Student: A tryptophan flanked by arginines marks a loop on our target, a DUF402 domain-containing protein from Aliicoccus persicus. The target sequence is: MRTKFIDKRGWRRVTDSSYKEQLVTLDDERCLVGLIRINKVTNPLTVKIVGEDVCVVAPGYRWLTIMPENKYYSITVMYDEDWKVLQYYIDINYEHTLELDNARRKDLYLDVLVLPSGKKEVVDKKDLKHALKKDKVTKEQFDFAYSIVDEVYQMLDSDFNGFTTFCNDCKEVMNK

The starting minibinder, 79 residues long, is: QLSGRYRHPTYASWAERRRPILERFFRARRRGASRAELKAIFEELVRRVGLPEDDAQPDEDDEDVFEELLTAPDGDDDV

Structure prediction before any mutation:
Amino acid sequence: MRTKFIDKRGWRRVTDSSYKEQLVTLDDERCLVGLIRINKVTNPLTVKIVGEDVCVVAPGYRWLTIMPENKYYSITVMYDEDWKVLQYYIDINYEHTLELDNARRKDLYLDVLVLPSGKKEVVDKKDLKHALKKDKVTKEQFDFAYSIVDEVYQMLDSDFNGFTTFCNDCKEVMNK
Amino acid sequence: QLSGRYRHPTYASWAERRRPILERFFRARRRGASRAELKAIFEELVRRVGLPEDDAQPDEDDEDVFEELLTAPDGDDDV
């Protein structure tokens, strides 16, 4: 597993940014929320999401990461310079550490990519399969990762508007 | 609370923070420190500073980065 920091310290593509974070409680869920404002980059980044090419890193863009204490996934909302949502990037994680100035998670390979339309896909299945073959994860951890993907799909399919409202509320807290 | 930390987490500023821990790792390796001692220094690096992020290549597991450090040239900043 890879340790990933919420503030993305050591991010080579982003040469100038600002960052702030807060511990917040929304709907009885304690979260670490981090906001990156991207000022300068070496090169913009375009990725393929559910068959669409989307620029997700460029000057003026914002990345809002939400790490719930008692979930096994974190959400990164990627915004353009006008606060328009480009995608929701949902990491599947094994462990969350809600420490101010040191907030981090252990990445469990799988990710759920979600367009503003609600179209979604699971990615990096081959990386998790390779990790199991190399004994980097147990069978229990492998099955757990997919069980969290199922939880995320159920949440999104049952109340997508509730999900997007929750993300927007976190953005509004960070912009106060 | 310090949640309003307004800093510019540039690669250069991050690299300056990790350098002393990497230097301690390489010094211990040169004196023949045990694998367990070297792993403890590496775990401190990961916990306190983190590993670099590079969108052009897949991220390696923390354990794979540690194994690479065991044989890396002294002063390798790319870990």

Tutor: Structures and binding effects here are all computed, and none has been tested experimentally. Each design makes replacements in the incumbent, the best binder so far.

Student: Does changing leucine 51 to lysine and aspartate 55 to leucine enhance binding?

Tutor: No, predicted binding falls sharply, with no reliable pose. In the incumbent's loop, Leu51 rests against target Arg2, while Asp55 hydrogen-bonds to target Trp11 and forms a salt bridge with Arg13. Adding positive charge and removing negative charge probably suits these arginines poorly.

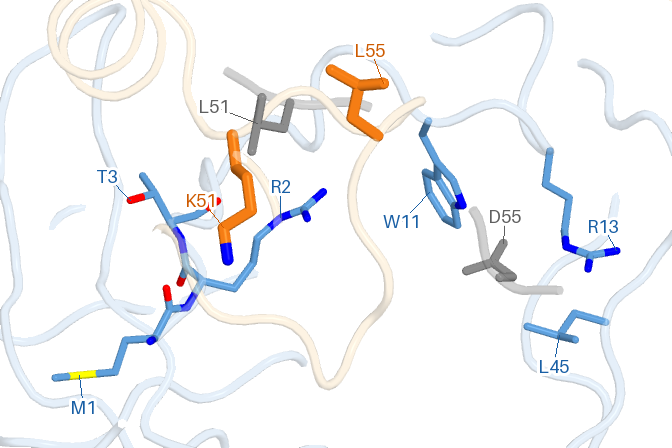
Leucine 51 to lysine and aspartate 55 to leucine, overlaid on the earlier pose near target Arg2, Trp11 and Arg13, with old side chains gray, new ones orange and target residues blue. These views use one predicted model apiece and draw its polar contacts as dashes; the text goes by what most predictions agree on, which may be fewer bonds.

Student: Could serine 3 to arginine and aspartate 78 to glutamate cost the binder some grip?

Tutor: No, the modelled grip stays about as before. Ser3, on the binder's strand, hydrogen-bonds to target Glu21's backbone, whereas arginine only grazes target Leu100. Glu78 drops the aspartate's salt bridge to target Arg12. Both contacts seem dispensable.

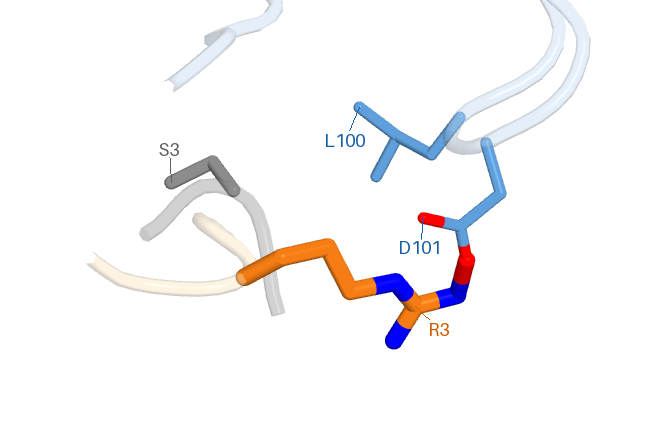
Serine 3 to arginine near target Leu100 and Asp101, with the old binder overlaid on the new pose.

Student: What happens with aspartate 55 to arginine, aspartate 62 to histidine and glutamate 63 to valine?

Tutor: Binding likely drops steeply, and no convincing pose emerges. Arg55 could repel target Arg13. In the third helix, the incumbent's Asp62 hydrogen-bonds to target Met1 and Thr3, while Glu63 just brushes Met1. The replacements cannot be judged separately.

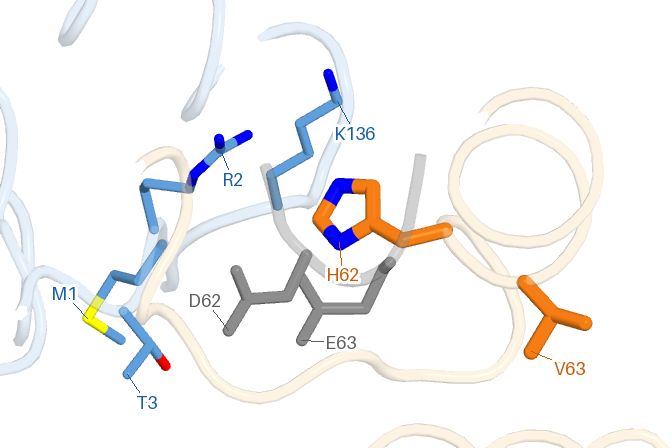
Aspartate 62 to histidine and glutamate 63 to valine, overlaid on the earlier pose near target Met1 and Thr3.

Student: Are alanine 15 to lysine, lysine 39 to arginine and glutamate 60 to methionine bad news?

Tutor: Neither good nor bad, by prediction. Positions 15 and 39 make no lasting target contact, before or after. Position 60 holds target Arg2 through its backbone, which methionine does too.

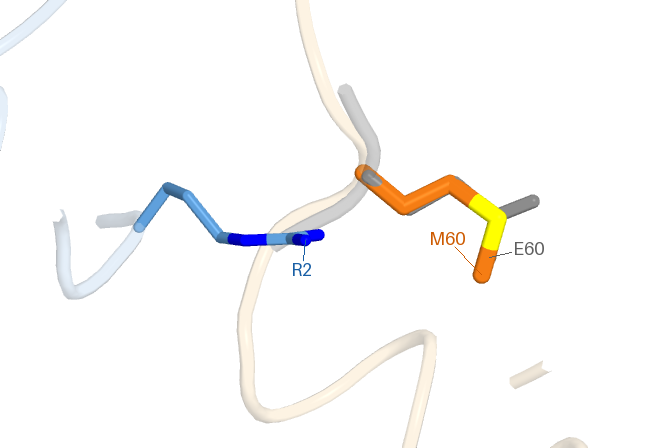
Glutamate 60 to methionine beside target Arg2.

Student: Describe how the design with tryptophan 14 to phenylalanine, arginine 48 to methionine and valine 49 to leucine binds.

Tutor: Far more weakly than the incumbent, as modelled, with no dependable pose. Trp14 in the first helix lies against target Arg9 and Gly10; in the second, Arg48's backbone bonds to that arginine and Val49 skims it. Reshaping this cluster may unseat the target's loop.

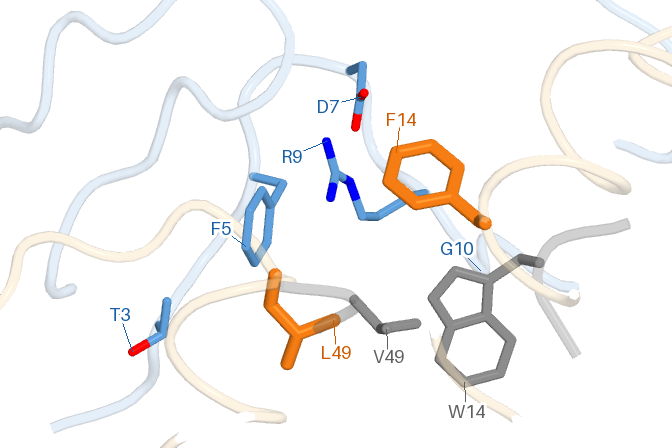
Tryptophan 14 to phenylalanine and valine 49 to leucine, overlaid on the earlier pose near target Phe5, Arg9 and Gly10.

Student: Do aspartate 55 to glutamate and glutamate 63 to phenylalanine enhance binding?

Tutor: No, predicted binding is greatly reduced and the pose becomes uncertain. Glutamate keeps the charge, so aspartate's shorter reach may matter beside target Trp11 and Arg13. But bulky Phe63, replacing a residue that scarcely meets the target, could also be responsible.

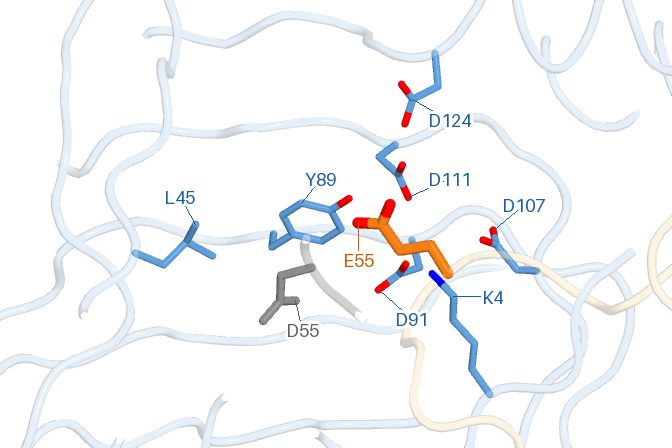
Aspartate 55 to glutamate, overlaid on the earlier pose with target Lys4, Leu45 and Asp107.

Student: Could histidine 8 to tyrosine and aspartate 62 to methionine loosen the grip?

Tutor: Yes, the computed grip loosens drastically, leaving no trustworthy pose. The incumbent's His8 hydrogen-bonds to target Ser17's backbone and touches Ser18. Tyrosine may crowd that strand, and methionine lacks the carboxylate that Asp62 offers target Thr3.

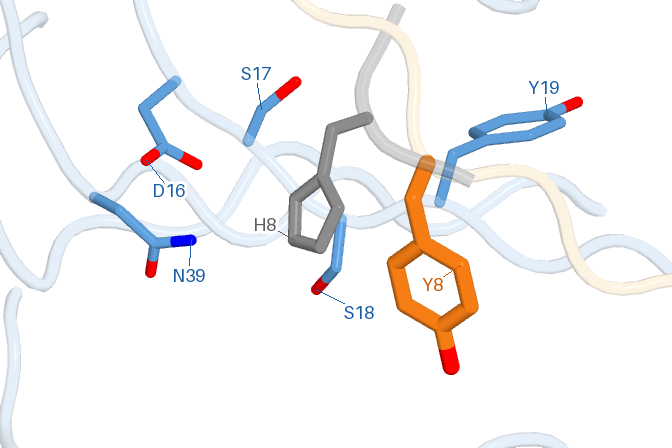
Histidine 8 to tyrosine near target Asp16, Ser17 and Ser18.

Student: What happens with histidine 8 to glycine and aspartate 55 to leucine?

Tutor: Binding likely goes far down, again without a settled pose. Glycine removes the ring lying along target Ser17 and Ser18 and makes the binder's strand floppier. Leucine cannot replace Asp55's polar bonds to target Trp11 and Arg13.

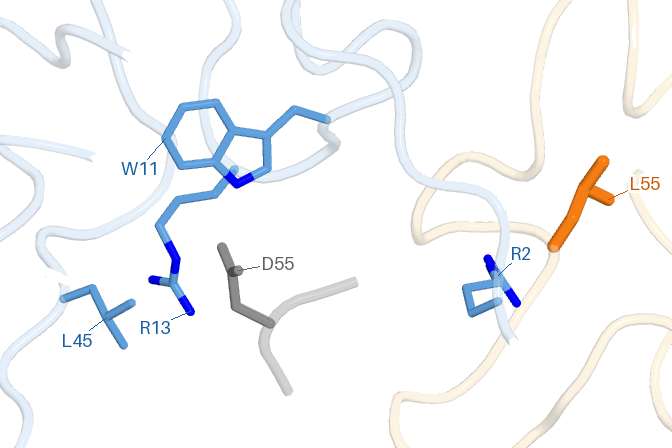
Aspartate 55 to leucine, overlaid on the earlier pose near target Trp11, Arg13 and Leu45.

Student: Are tryptophan 14 to asparagine, glutamate 53 to glutamine and aspartate 59 to leucine bad news?

Tutor: Yes, predicted binding is weaker. Asn14 gives up the tryptophan's packing on target Arg9. In the binder's loop, Gln53 loses the salt bridge to target Lys8 and a backbone bond to Arg12, while Leu59 loses salt bridges to target Arg2 and Lys4. Neutral side chains probably serve this basic patch less well.

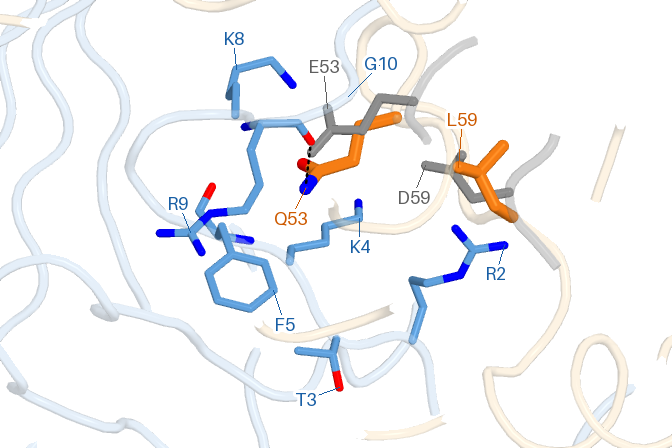
Glutamate 53 to glutamine and aspartate 59 to leucine near target Arg2, Lys4 and Lys8.

Student: Describe binding with valine 49 to isoleucine, aspartate 62 to phenylalanine and aspartate 64 to serine.

Tutor: It is predicted to be much weaker than the incumbent's, with no credible pose. Val49 has little target contact, but phenylalanine cannot hydrogen-bond to target Thr3 as Asp62 does, and serine cannot reproduce Asp64's salt bridge with target Lys136.

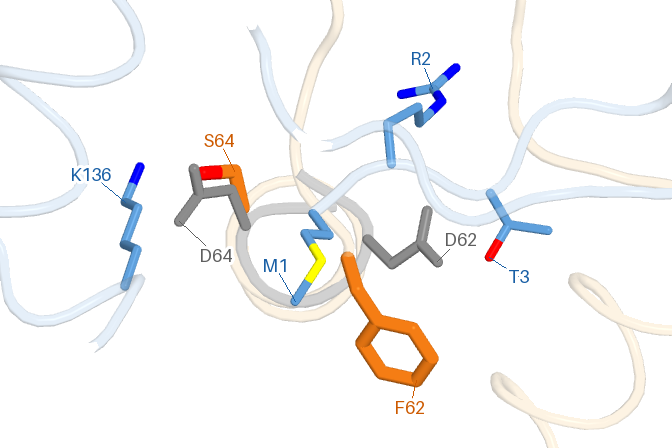
Aspartate 62 to phenylalanine and aspartate 64 to serine, overlaid on the earlier pose near target Thr3 and Lys136.

Student: Do proline 9 to tyrosine and glutamate 53 to aspartate enhance binding?

Tutor: Yes, predicted binding improves, and this becomes the incumbent. Pro9 merely rests on target Tyr19. Tyr9 lies against target Arg9, hydrogen-bonds to the backbone of Gly10 and Trp11, and pairs backbones with Ser17. Unlike proline, it has an amide hydrogen, which may extend the strand pairing: binder Tyr11 now also bonds to target Thr15. Asp53 keeps the salt bridge to target Lys8.

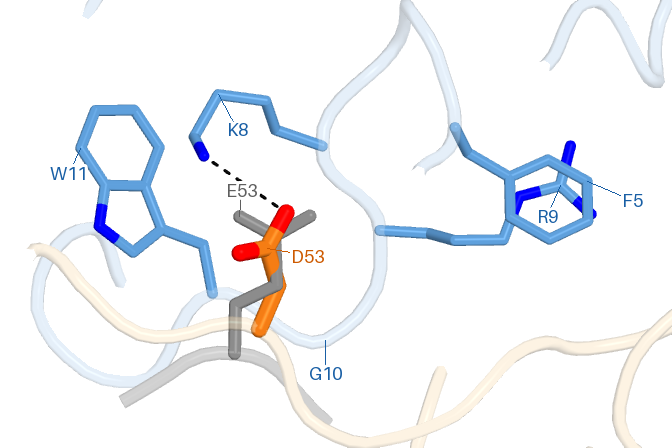
Glutamate 53 to aspartate near target Lys8, Gly10 and Trp11.

Student: Could lysine 39 to glutamate and glutamate 60 to methionine cost some grip?

Tutor: No, the modelled grip tightens, and both are carried forward. Glu39 makes no stable target contact, and Met60 keeps the backbone bond to target Arg2. Elsewhere, binder Tyr11 regains a hydrogen bond to target Arg12 and Asp59 pairs with target Lys4, while other loop contacts vanish. The contacts do not clearly explain the gain.

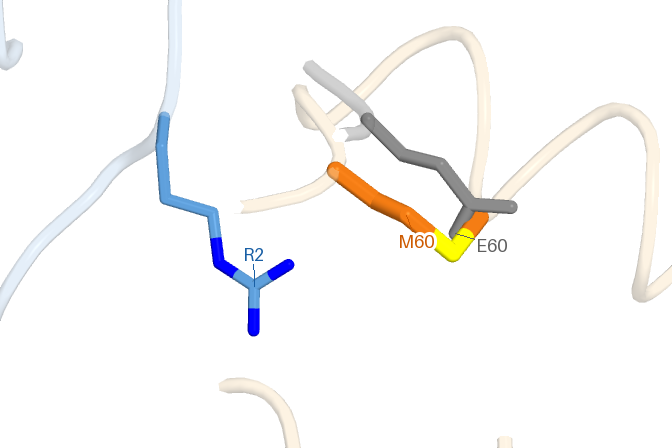
Glutamate 60 to methionine beside target Arg2.

Student: What happens with aspartate 61 to glutamate and valine 65 to isoleucine?

Tutor: Binding likely goes down. Glu61 keeps the salt bridge to target Lys136 and adds hydrogen bonds to Met1 and Tyr109. Ile65 presses more closely on target Arg2, but binder Leu51 leaves that arginine and Asp78 leaves target Arg12. Local gains may come at the expense of the wider fit.

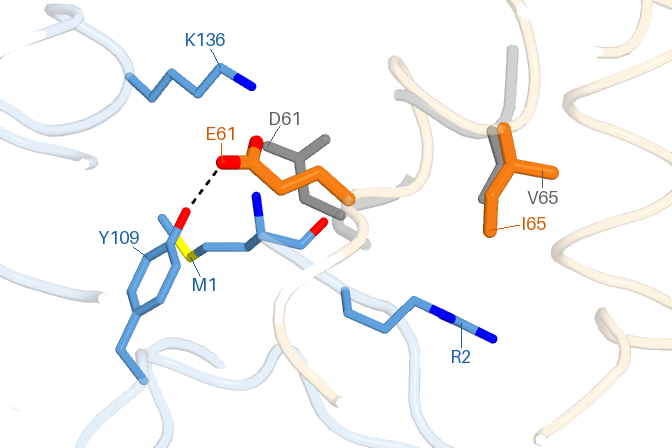
Aspartate 61 to glutamate and valine 65 to isoleucine near target Met1, Arg2, Tyr109 and Lys136.

Student: Are tyrosine 9 to proline, alanine 15 to lysine and glutamate 68 to lysine bad news?

Tutor: Yes, predicted binding weakens. Proline forfeits the tyrosine's bonds to target Gly10, Trp11 and Ser17, and binder His8 loses its bond to target Asp16. Positions 15 and 68 stay out of steady contact, so proline is the likeliest cause, though added positive charge may contribute.

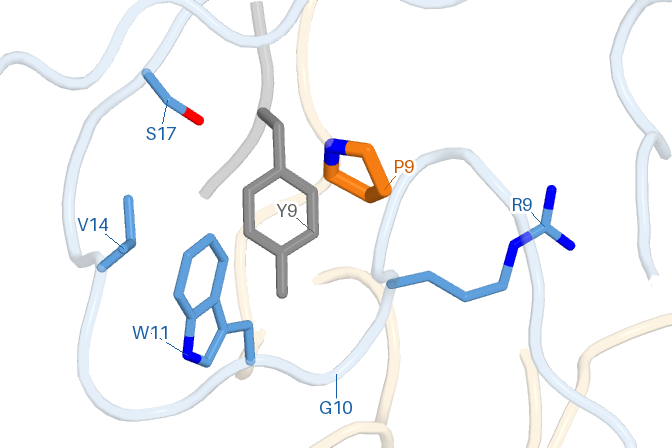
Tyrosine 9 to proline near target Arg9, Gly10, Trp11 and Ser17.

Student: Describe binding with arginine 7 to leucine and aspartate 62 to glutamate.

Tutor: It is expected to be weaker than the incumbent's. Leu7 keeps the backbone pairing with target Tyr19 but loses its packing there and the salt bridge to target Asp7. Glu62 preserves the aspartate's contacts with target Met1, Arg2 and Thr3, which points toward the missing arginine.

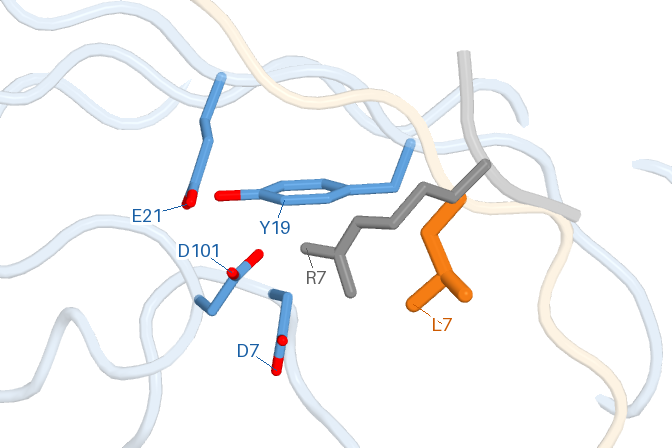
Arginine 7 to leucine near target Asp7, Tyr19 and Asp101.

Student: Do tyrosine 11 to serine and aspartate 61 to tyrosine enhance binding?

Tutor: No, computed binding drops a long way. Ser11 keeps the backbone bond to target Thr15, but lacks the ring that covers target Gly10, Trp11 and Arg12. Tyr61 lies against target Tyr109 and Lys136 yet gives up the salt bridge to that lysine. Both losses could matter.

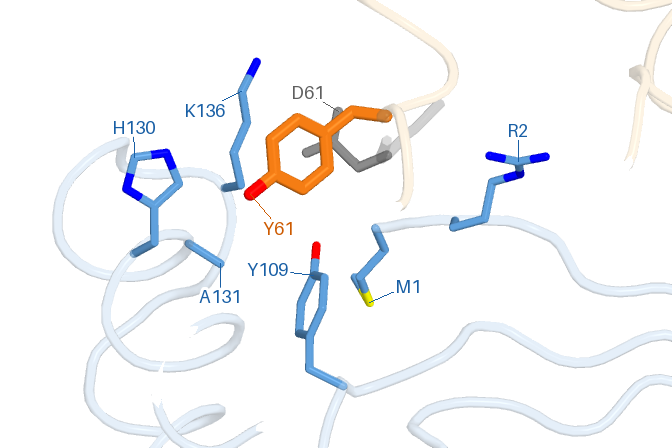
Aspartate 61 to tyrosine near target Met1, Tyr109 and Lys136.

Student: Could proline 52 to asparagine, aspartate 59 to glutamate and aspartate 61 to tryptophan cost some grip?

Tutor: Yes, the predicted grip loosens greatly. Asn52 and Glu59 retain their predecessors' contacts. Trp61 packs broadly, reaching target Tyr109, Ala131 and Val137, but loses the Lys136 salt bridge. Binder Arg7 also parts from target Asp7, and Tyr9 from target Arg9 and Gly10. The large ring may shift the whole binder.

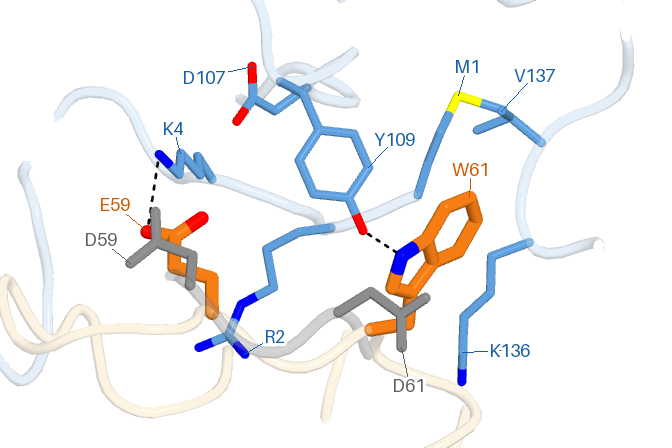
Aspartate 59 to glutamate and aspartate 61 to tryptophan near target Lys4, Tyr109 and Lys136.

Student: What happens with arginine 17 to histidine, arginine 47 to lysine and proline 52 to valine?

Tutor: Binding likely goes up, giving a new incumbent. Histidine removes a positive charge close to target Arg9, plausibly easing repulsion. Lys47 remains peripheral, and Val52 keeps the backbone bond to target Arg2 while leaving Arg12. Binder Asp61 gains hydrogen bonds to target Met1 and Tyr109, although Tyr9 and Tyr11 lose some contacts. No single replacement can take the credit.

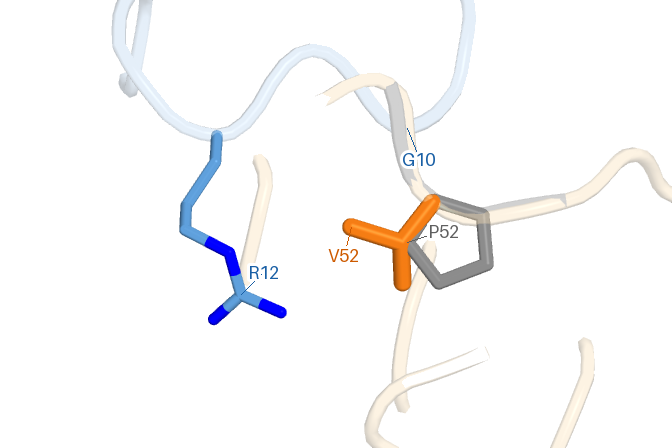
Proline 52 to valine near target Gly10 and Arg12.

Student: Which design is best overall?

Tutor: This last one, predicted to bind far better than the start, with a confidently modelled interface. It carries Tyr9, His17, Glu39, Lys47, Val52, Asp53 and Met60: QLSGRYRHYTYASWAEHRRPILERFFRARRRGASRAELEAIFEELVKRVGLVDDDAQPDMDDEDVFEELLTAPDGDDDV

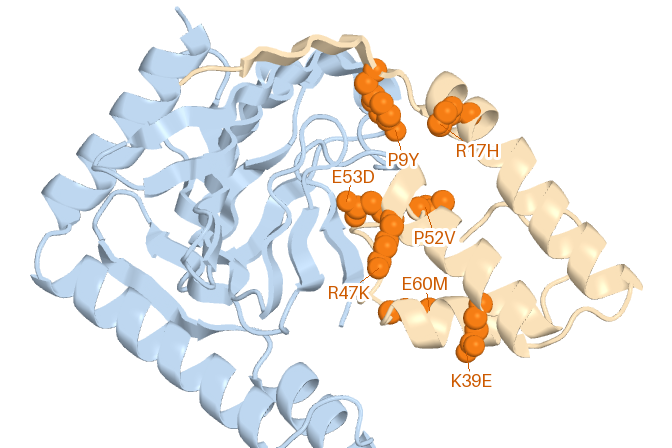
The final complex, with the target pale blue, the binder pale orange and side chains that differ from the start as orange spheres.

Student: What does this target want from a binder?

Tutor: The predictions favor a strand that pairs with the target's, from Thr15 to Leu23. On the binder, they favor Arg7 facing target Asp7 and Asp101, His8 bonding to target Asp16, Tyr9 rather than proline, and the aromatic Tyr11 and Trp14 against the target's Arg9 to Arg12 loop.

They also favor binder acids for the target's basic residues: Asp53 for Lys8, Asp55 for Arg13 and Trp11, Asp59 for Lys4, and Asp64 for Lys136. Binder Asp61 and Asp62 hold the target's N-terminus, while positions 52 and 60 work through their backbones and allow some variety.

The predictions argue against replacing Asp55, enlarging Asp61, removing the acid at 62 or placing extra positive charge beside target Arg9. Since every design combines replacements, each of these preferences remains an inference.